A leucine on a loop of the target, a bacterial lipoprotein, lies against several side chains of the nanobody that serves as the starting binder.

Target sequence: MVQGVTLRAIQLAMDDFLPWNTHPPRDADDSQKCLYQRESYDVFTSPGPEGVMFVSVIPNPERCDLGGPPILDVSATYAIDVRGWRILAVRQ

Starting nanobody: QVQLVESGGGLVQAGGSLRLSCAASGFTIDGYSFAWYRQAPGKEREWVAAISKDGSEIKYADSVKGRFTISRDNAKNTVYLQMNSLKPEDTAVYYCYVAYRVGYWGQGTQVTVSA

Backbone model:
Amino acid sequence: MVQGVTLRAIQLAMDDFLPWNTHPPRDADDSQKCLYQRESYDVFTSPGPEGVMFVSVIPNPERCDLGGPPILDVSATYAIDVRGWRILAVRQ
Amino acid sequence: QVQLVESGGGLVQAGGSLRLSCAASGFTIDGYSFAWYRQAPGKEREWVAAISKDGSEIKYADSVKGRFTISRDNAKNTVYLQMNSLKPEDTAVYYCYVAYRVGYWGQGTQVTVSA
């Protein structure tokens, strides 16, 4: 079950991480194209300080071949203000 | 809005040097990892070099170790690739990549190394 507050926080994070009009580069291979699909990511939430939810966006290696060097972390963690509905911080 | 623009490519003789620049706009590069990739005609895009978000970790593909140096200048919002001892097999379009959000690519700059 995903609660409506959690769903809205996830949507805010994903709209920032991978905006709907985002396209892979012109010469992208299949692995790169895969990373520009929202379903290629797993989303994790955890509670933060009062009024804050953390939302982590992590590529699923079962869906995309992530063939870059390990220091190129494509995951992101968002701190979401669930009272004012804004992004407080993003860590990658 | 987020944009990476590569420059510094061109035609150079084997043994020569070039310095590529990747100028970022739409965000501050502080805290984000960068990489250079290259793609020769008919080949898959291959990783060349990467630099961590604080510059403390740098990695190179075996084919360029000792010849190429990646660096960053956060004050200029720019990442560089110094390419020395160039060989014809280094001929490719070179792309800058940043691990910002989903990830963004530049349009590329052509490097051509003549025998």

Numbering runs sequentially along each chain, not by an antibody scheme. Structures and outcomes here all come from computation, and no affinity is measured.

That leucine is the target's Leu72, met by the binder's Ser33, Ala35, Tyr37, Ala50 and Tyr97. The binder's CDR3 loop also reaches target Asp16, Phe17, Leu18, Tyr36, Val90 and Gln92. Each mutant carries replacements in the binder and is compared with the template, the best design so far.

Q: What does Tyr32→His do in CDR1?

A: Predicted affinity rises, and this mutant becomes the template. The tyrosine only grazes Gln92, the target's last residue, whereas histidine rests against it, as binder Lys53 now does too. The smaller polar ring may fit better beside the glutamine.

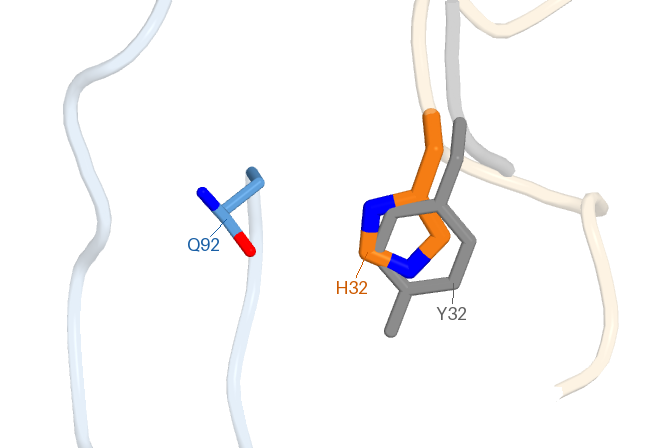
Tyr32→His is shown with target Gln92, with the old side chain gray, the new one orange and the target blue. The close-ups each come from a single predicted structure, whose polar contacts are dashed; the description keeps to bonds found in a majority of the models.

Q: How does Ile51→Met, in CDR2, compare?

A: It is expected to enhance affinity and is carried forward. The contacts do not explain why: either side chain merely brushes target Ile71, and the binder loses the packing of His32 against target Gln92 and of Ala50 against target Pro69.

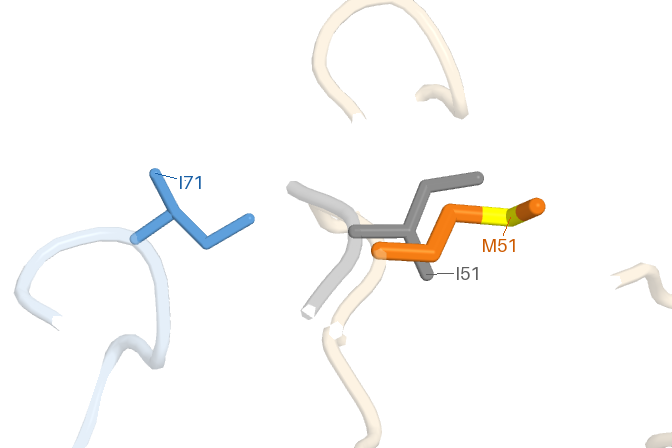
Ile51→Met is shown beside target Ile71.

Q: What follows from Tyr97→Ser + Val102→Thr + Tyr104→Phe in CDR3?

A: Predicted binding is much weaker, and the template stands. In the template, Tyr97 lies against target Leu72, while Val102 pairs backbones with target Phe17 and nestles among Phe17, Leu18 and Tyr36. The mutant has no reliable modelled pose. Putting polar side chains at these hydrophobic contacts is a plausible cause, though no single replacement can be blamed.

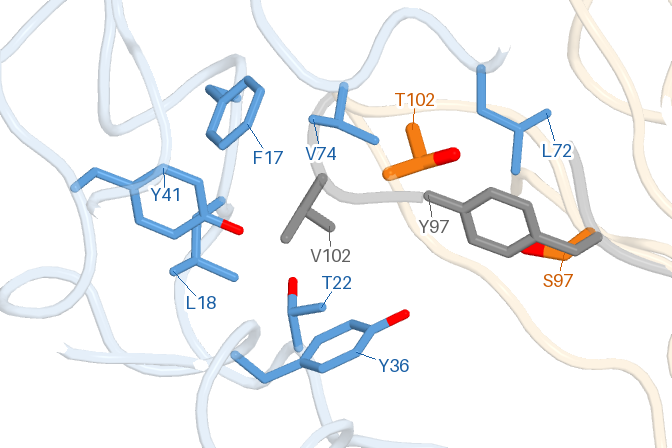
Val102→Thr and Tyr97→Ser are laid onto the template's pose, near target Phe17, Leu18, Tyr36 and Leu72.

Q: What about Tyr100→Asp + Arg101→Tyr + Val102→Ile, also in CDR3?

A: Predicted affinity falls sharply, so none is kept. The template's Arg101 forms a salt bridge with target Asp16, lies along Phe17 and Val90, and hydrogen-bonds through its backbone to Gln92. Tyrosine cannot supply the positive charge, but the two neighbors change as well, and the mutant cannot be placed with confidence.

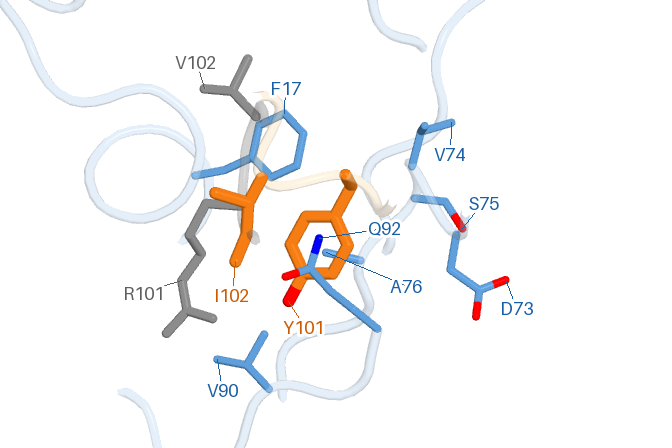
Val102→Ile and Arg101→Tyr are overlaid on the template's pose, with target Phe17, Val90 and Gln92.

Q: What is the effect of Ala50→Tyr in CDR2?

A: The replacement is predicted to be neutral and is not adopted. Alanine touches target Ile71 and Leu72, and tyrosine only Leu72. Binder Ala35 also loses Leu72, and binder Trp47 loses target Pro69, so the larger ring seems to trade contacts without a net gain.

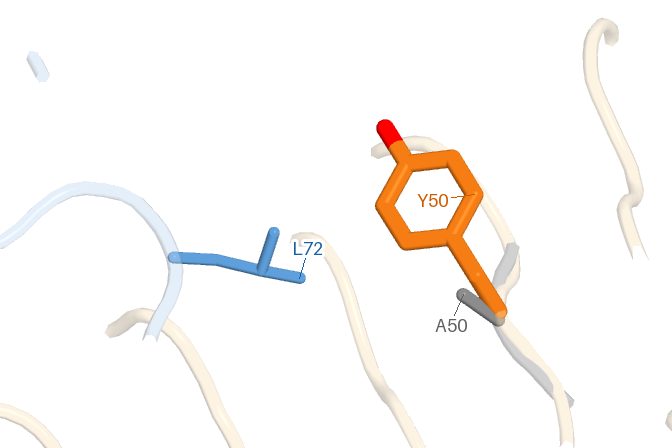
Ala50→Tyr is shown with target Leu72, the old binder laid onto the new pose.

Q: How does Ser33→Lys + Ala50→Tyr + Ile58→Thr fare, spanning CDR1 and CDR2?

A: Predicted binding is stronger, and all three enter the template. Tyr50 again meets target Leu72, and binder Ala99 now joins it, while Trp47 leaves target Pro69. Position 33 only skims the target's loop before and after, and position 58 makes no lasting contact. Since Tyr50 alone is neutral, the gain presumably needs one or both of its companions, perhaps through an indirect adjustment around Leu72.

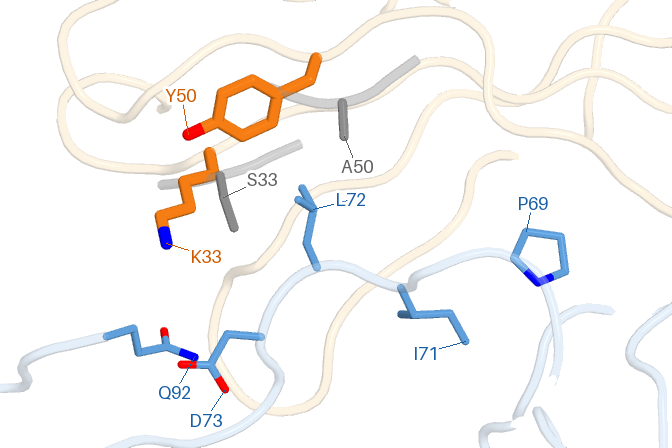
Ala50→Tyr and Ser33→Lys are shown near target Pro69, Ile71 and Leu72.

Q: What happens with Ala99→Tyr + Val102→Trp + Tyr104→Phe in CDR3?

A: The set is predicted to be strongly deleterious and is dropped. In the template, Ala99 touches target Leu72, Val102 sits among target Phe17, Leu18 and Tyr36, and Tyr104 leans on target Thr22. Large rings at 99 and 102 may overfill these spaces, but no dependable pose emerges to show it.

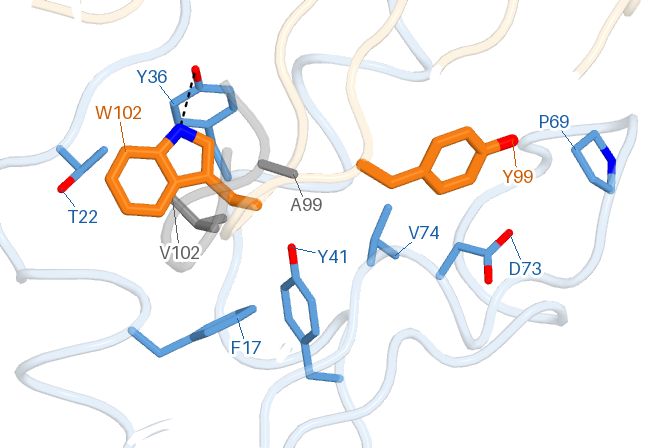
Val102→Trp and Ala99→Tyr are shown with target Phe17, Tyr36 and Val74.

Q: What does Arg101→Tyr do by itself?

A: It is expected to reduce affinity greatly, leaving the template unchanged. This replacement is enough to make the pose uncertain. A rigid, uncharged ring probably cannot stand in for a long side chain that runs past target Phe17 and Val90 and pairs with Asp16.

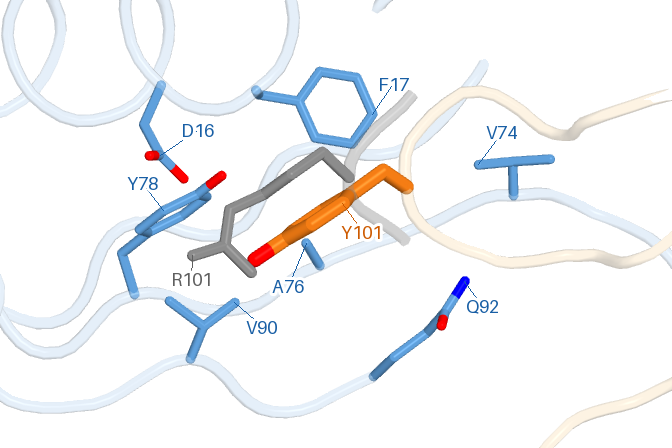
Arg101→Tyr is shown among target Asp16, Phe17, Val90 and Gln92.

Q: What comes of Phe34→Met + Tyr100→Asp + Arg101→Lys, in CDR1 and CDR3?

A: Predicted affinity drops steeply, and the mutant is set aside. The template's Phe34 and Tyr100 hardly reach target Leu72 and Gln92, respectively, so the direct contacts at stake are mostly those of Arg101. Lysine keeps the charge, yet the pose is unreliable, and the other replacements may contribute.

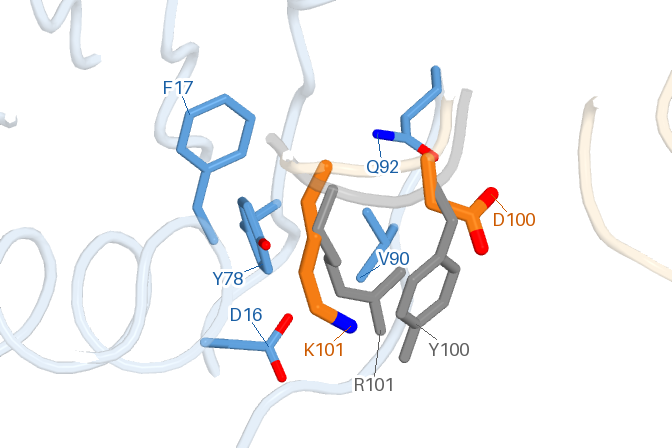
Arg101→Lys and Tyr100→Asp are shown with target Asp16, Phe17 and Gln92.

Q: How does the binder respond to Tyr97→Trp in CDR3?

A: Predicted affinity is essentially unchanged, so Tyr97 stays. Tyrosine covers target Ile71 and Leu72, whereas tryptophan covers Leu72 and Val74. Binder Tyr37 gains Leu72 and Trp47 gains target Pro69 and Pro70, but Tyr50 and Ala99 lose Leu72. This hydrophobic loop apparently accepts either ring, with gains offsetting losses.

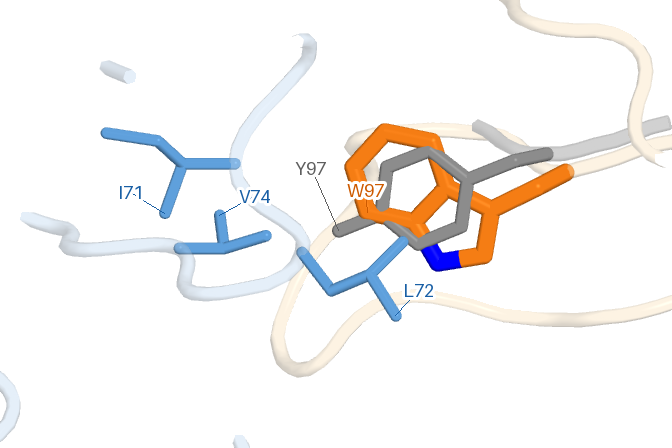
Tyr97→Trp is shown against target Ile71, Leu72 and Val74.

Q: What is the outcome of Gly103→Asn in CDR3?

A: Predicted binding is far weaker, and glycine is retained. Its backbone hydrogen-bonds to Tyr36 on a target helix, while the mutant yields no trustworthy pose. Glycine may permit a close approach or a backbone shape that a side chain disturbs.

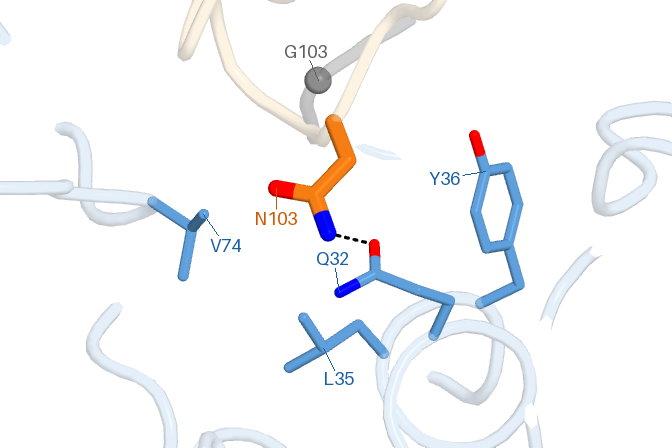
Gly103→Asn is shown near target Gln32, Leu35, Tyr36 and Val74.

Q: What does Arg101→Glu do?

A: Predicted affinity falls a long way, and the template holds. The mutant's placement is uncertain, but a negative side chain would face target Asp16, likely turning the arginine's salt bridge into repulsion.

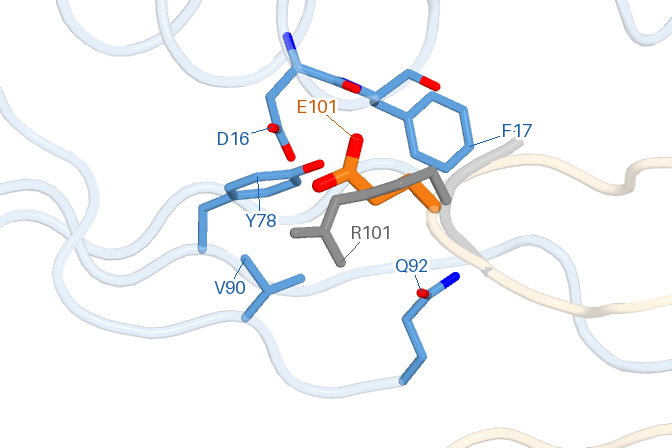
Arg101→Glu is laid onto the template's pose, with target Asp16, Phe17 and Val90.

Q: How does Tyr104→Glu fare in CDR3?

A: It is predicted to be highly deleterious and is not kept. Tyrosine rests on target Thr22, whereas glutamate finds no stable partner, and binder Ala99 loses target Leu72. New contacts from binder Trp47 to target Pro69 and Pro70, and from Lys53 to target Gln92, do not compensate. The ring may help seat CDR3.

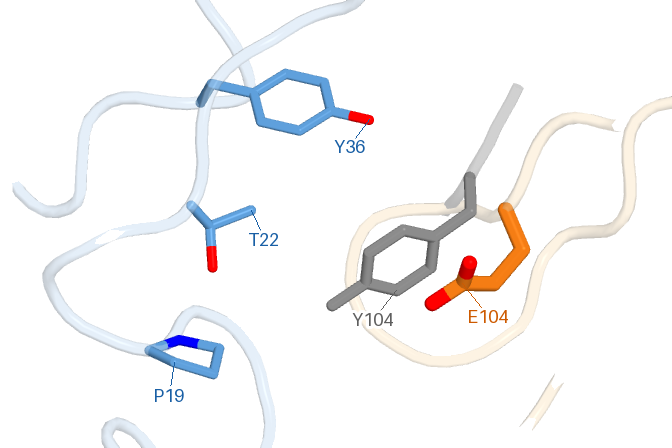
Tyr104→Glu is shown beside target Pro19, Thr22 and Tyr36.

Q: What results from Lys33→Arg + Tyr100→Ser + Tyr104→Arg, in CDR1 and CDR3?

A: These are expected to reduce affinity severely, so the template remains. Lys33 and Tyr100 have only glancing contact with the target, which makes the loss of Tyr104's ring from target Thr22 a reasonable suspect. With three changes and no credible pose, that remains an inference.

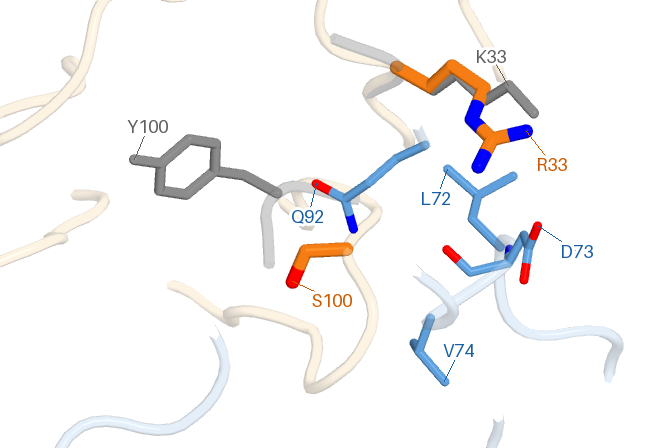
Lys33→Arg and Tyr100→Ser are overlaid on the template's pose, near target Leu72, Asp73 and Gln92.

Q: What about Tyr97→Gly + Arg101→Ile + Val102→Leu in CDR3?

A: Predicted binding weakens greatly, and none is carried forward. The mutant removes the ring that meets target Ile71 and Leu72, removes the charge that meets target Asp16, and reshapes the side chain beside target Phe17. No pose is convincing, and the effects cannot be separated.

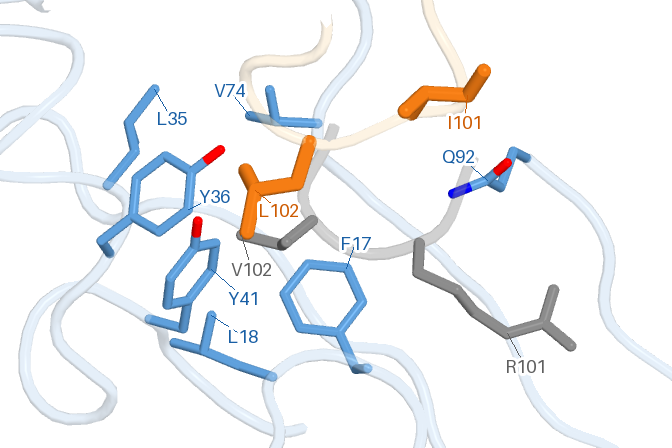
Val102→Leu and Arg101→Ile are shown with target Phe17, Leu18, Tyr36 and Gln92.

Q: What is the effect of Phe34→Leu + Tyr50→His + Gly103→Ile, one in each CDR?

A: Predicted affinity is much lower, and the template is kept. Position 34 stays marginal, and His50 lacks tyrosine's contact with target Leu72. Ile103 keeps the backbone bond to target Tyr36 and adds packing against Leu72 and Val74, while binder Trp105 gains target Asp27, Ala28 and Gln32. However, Val102 loses its backbone bond to target Phe17, and Arg101 its packing against target Asp16. Bulk at 103 may displace CDR3, although it is not tested alone here.

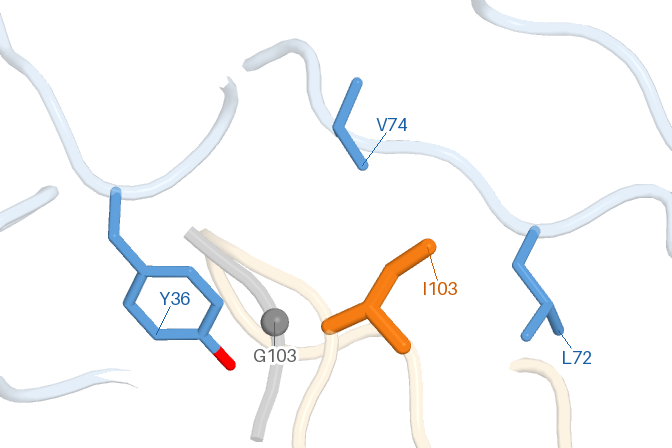
Gly103→Ile is shown with target Tyr36, Leu72 and Val74.

Q: What does Arg101→Lys do on its own?

A: The replacement is predicted to be strongly deleterious, so arginine stays. Lysine preserves the salt bridge to target Asp16, the contact with Phe17 and the backbone bond to Gln92, and binder Trp105 gains target Gln32. Yet the contact with target Val90 disappears. Charge alone seems insufficient, and arginine's reach and flat guanidinium group probably matter too.

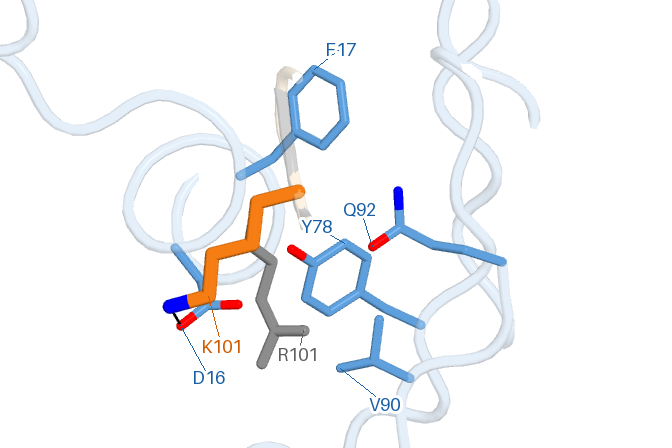
Arg101→Lys is shown among target Asp16, Phe17, Val90 and Gln92.

Q: How does Tyr104→Leu compare with the template?

A: Predicted affinity falls, and the replacement is not adopted. Like glutamate, leucine fails to hold the contact with target Thr22, and binder Ala99 again loses target Leu72. The smaller penalty suggests that a hydrophobic side chain suits this spot better than an acidic one, without matching tyrosine.

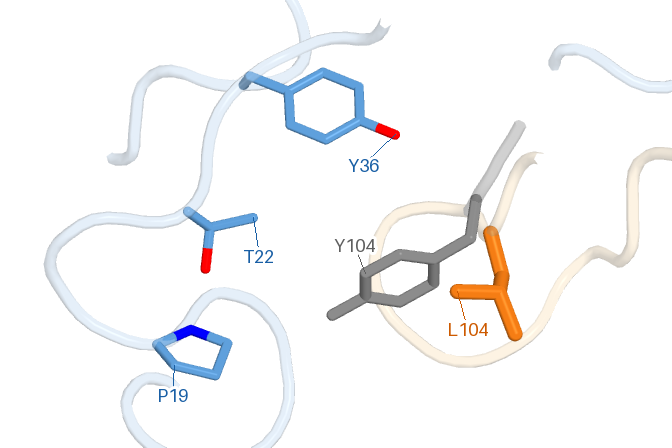
Tyr104→Leu is shown beside target Pro19, Thr22 and Tyr36.

The best design overall carries Tyr32→His + Ser33→Lys + Ala50→Tyr + Ile51→Met + Ile58→Thr. Its predicted binding is far stronger than that of the starting nanobody, and its interface is modelled with confidence.

Final nanobody: QVQLVESGGGLVQAGGSLRLSCAASGFTIDGHKFAWYRQAPGKEREWVAYMSKDGSETKYADSVKGRFTISRDNAKNTVYLQMNSLKPEDTAVYYCYVAYRVGYWGQGTQVTVSA

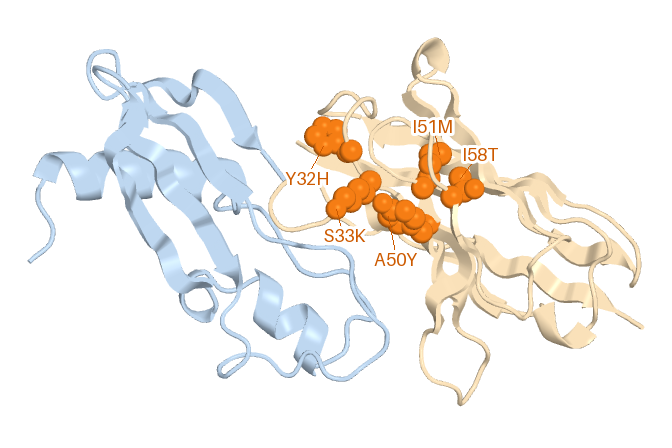
The final complex is shown with the target pale blue, the binder pale orange and the side chains that differ from the start as orange spheres.

The predictions favor keeping the original CDR3. Position 101 calls for arginine, pairing with target Asp16 and lying against Phe17 and Val90. Glycine is favored at 103, beside target Tyr36, and tyrosine at 104, against target Thr22. Val102 pairs backbones with target Phe17 and fits a hydrophobic patch, though it is only ever replaced alongside other residues.

Around target Leu72, the predictions favor nonpolar contact, supplied by binder Tyr50, Ala99 and an aromatic ring at 97, either tyrosine or tryptophan. In the final model, binder Tyr37 and Lys53 also hydrogen-bond to the backbones of target Pro70 and Gln92, respectively, and framework Arg45 and Tyr95 engage target Asp27, though none of these is tested by replacement.

The predicted gains come from CDR1 and CDR2, including His32 and Met51, largely at the margins of the interface. The changes to avoid, on these predictions, are replacing Arg101 even with lysine, adding a side chain at 103, and removing the ring at 104.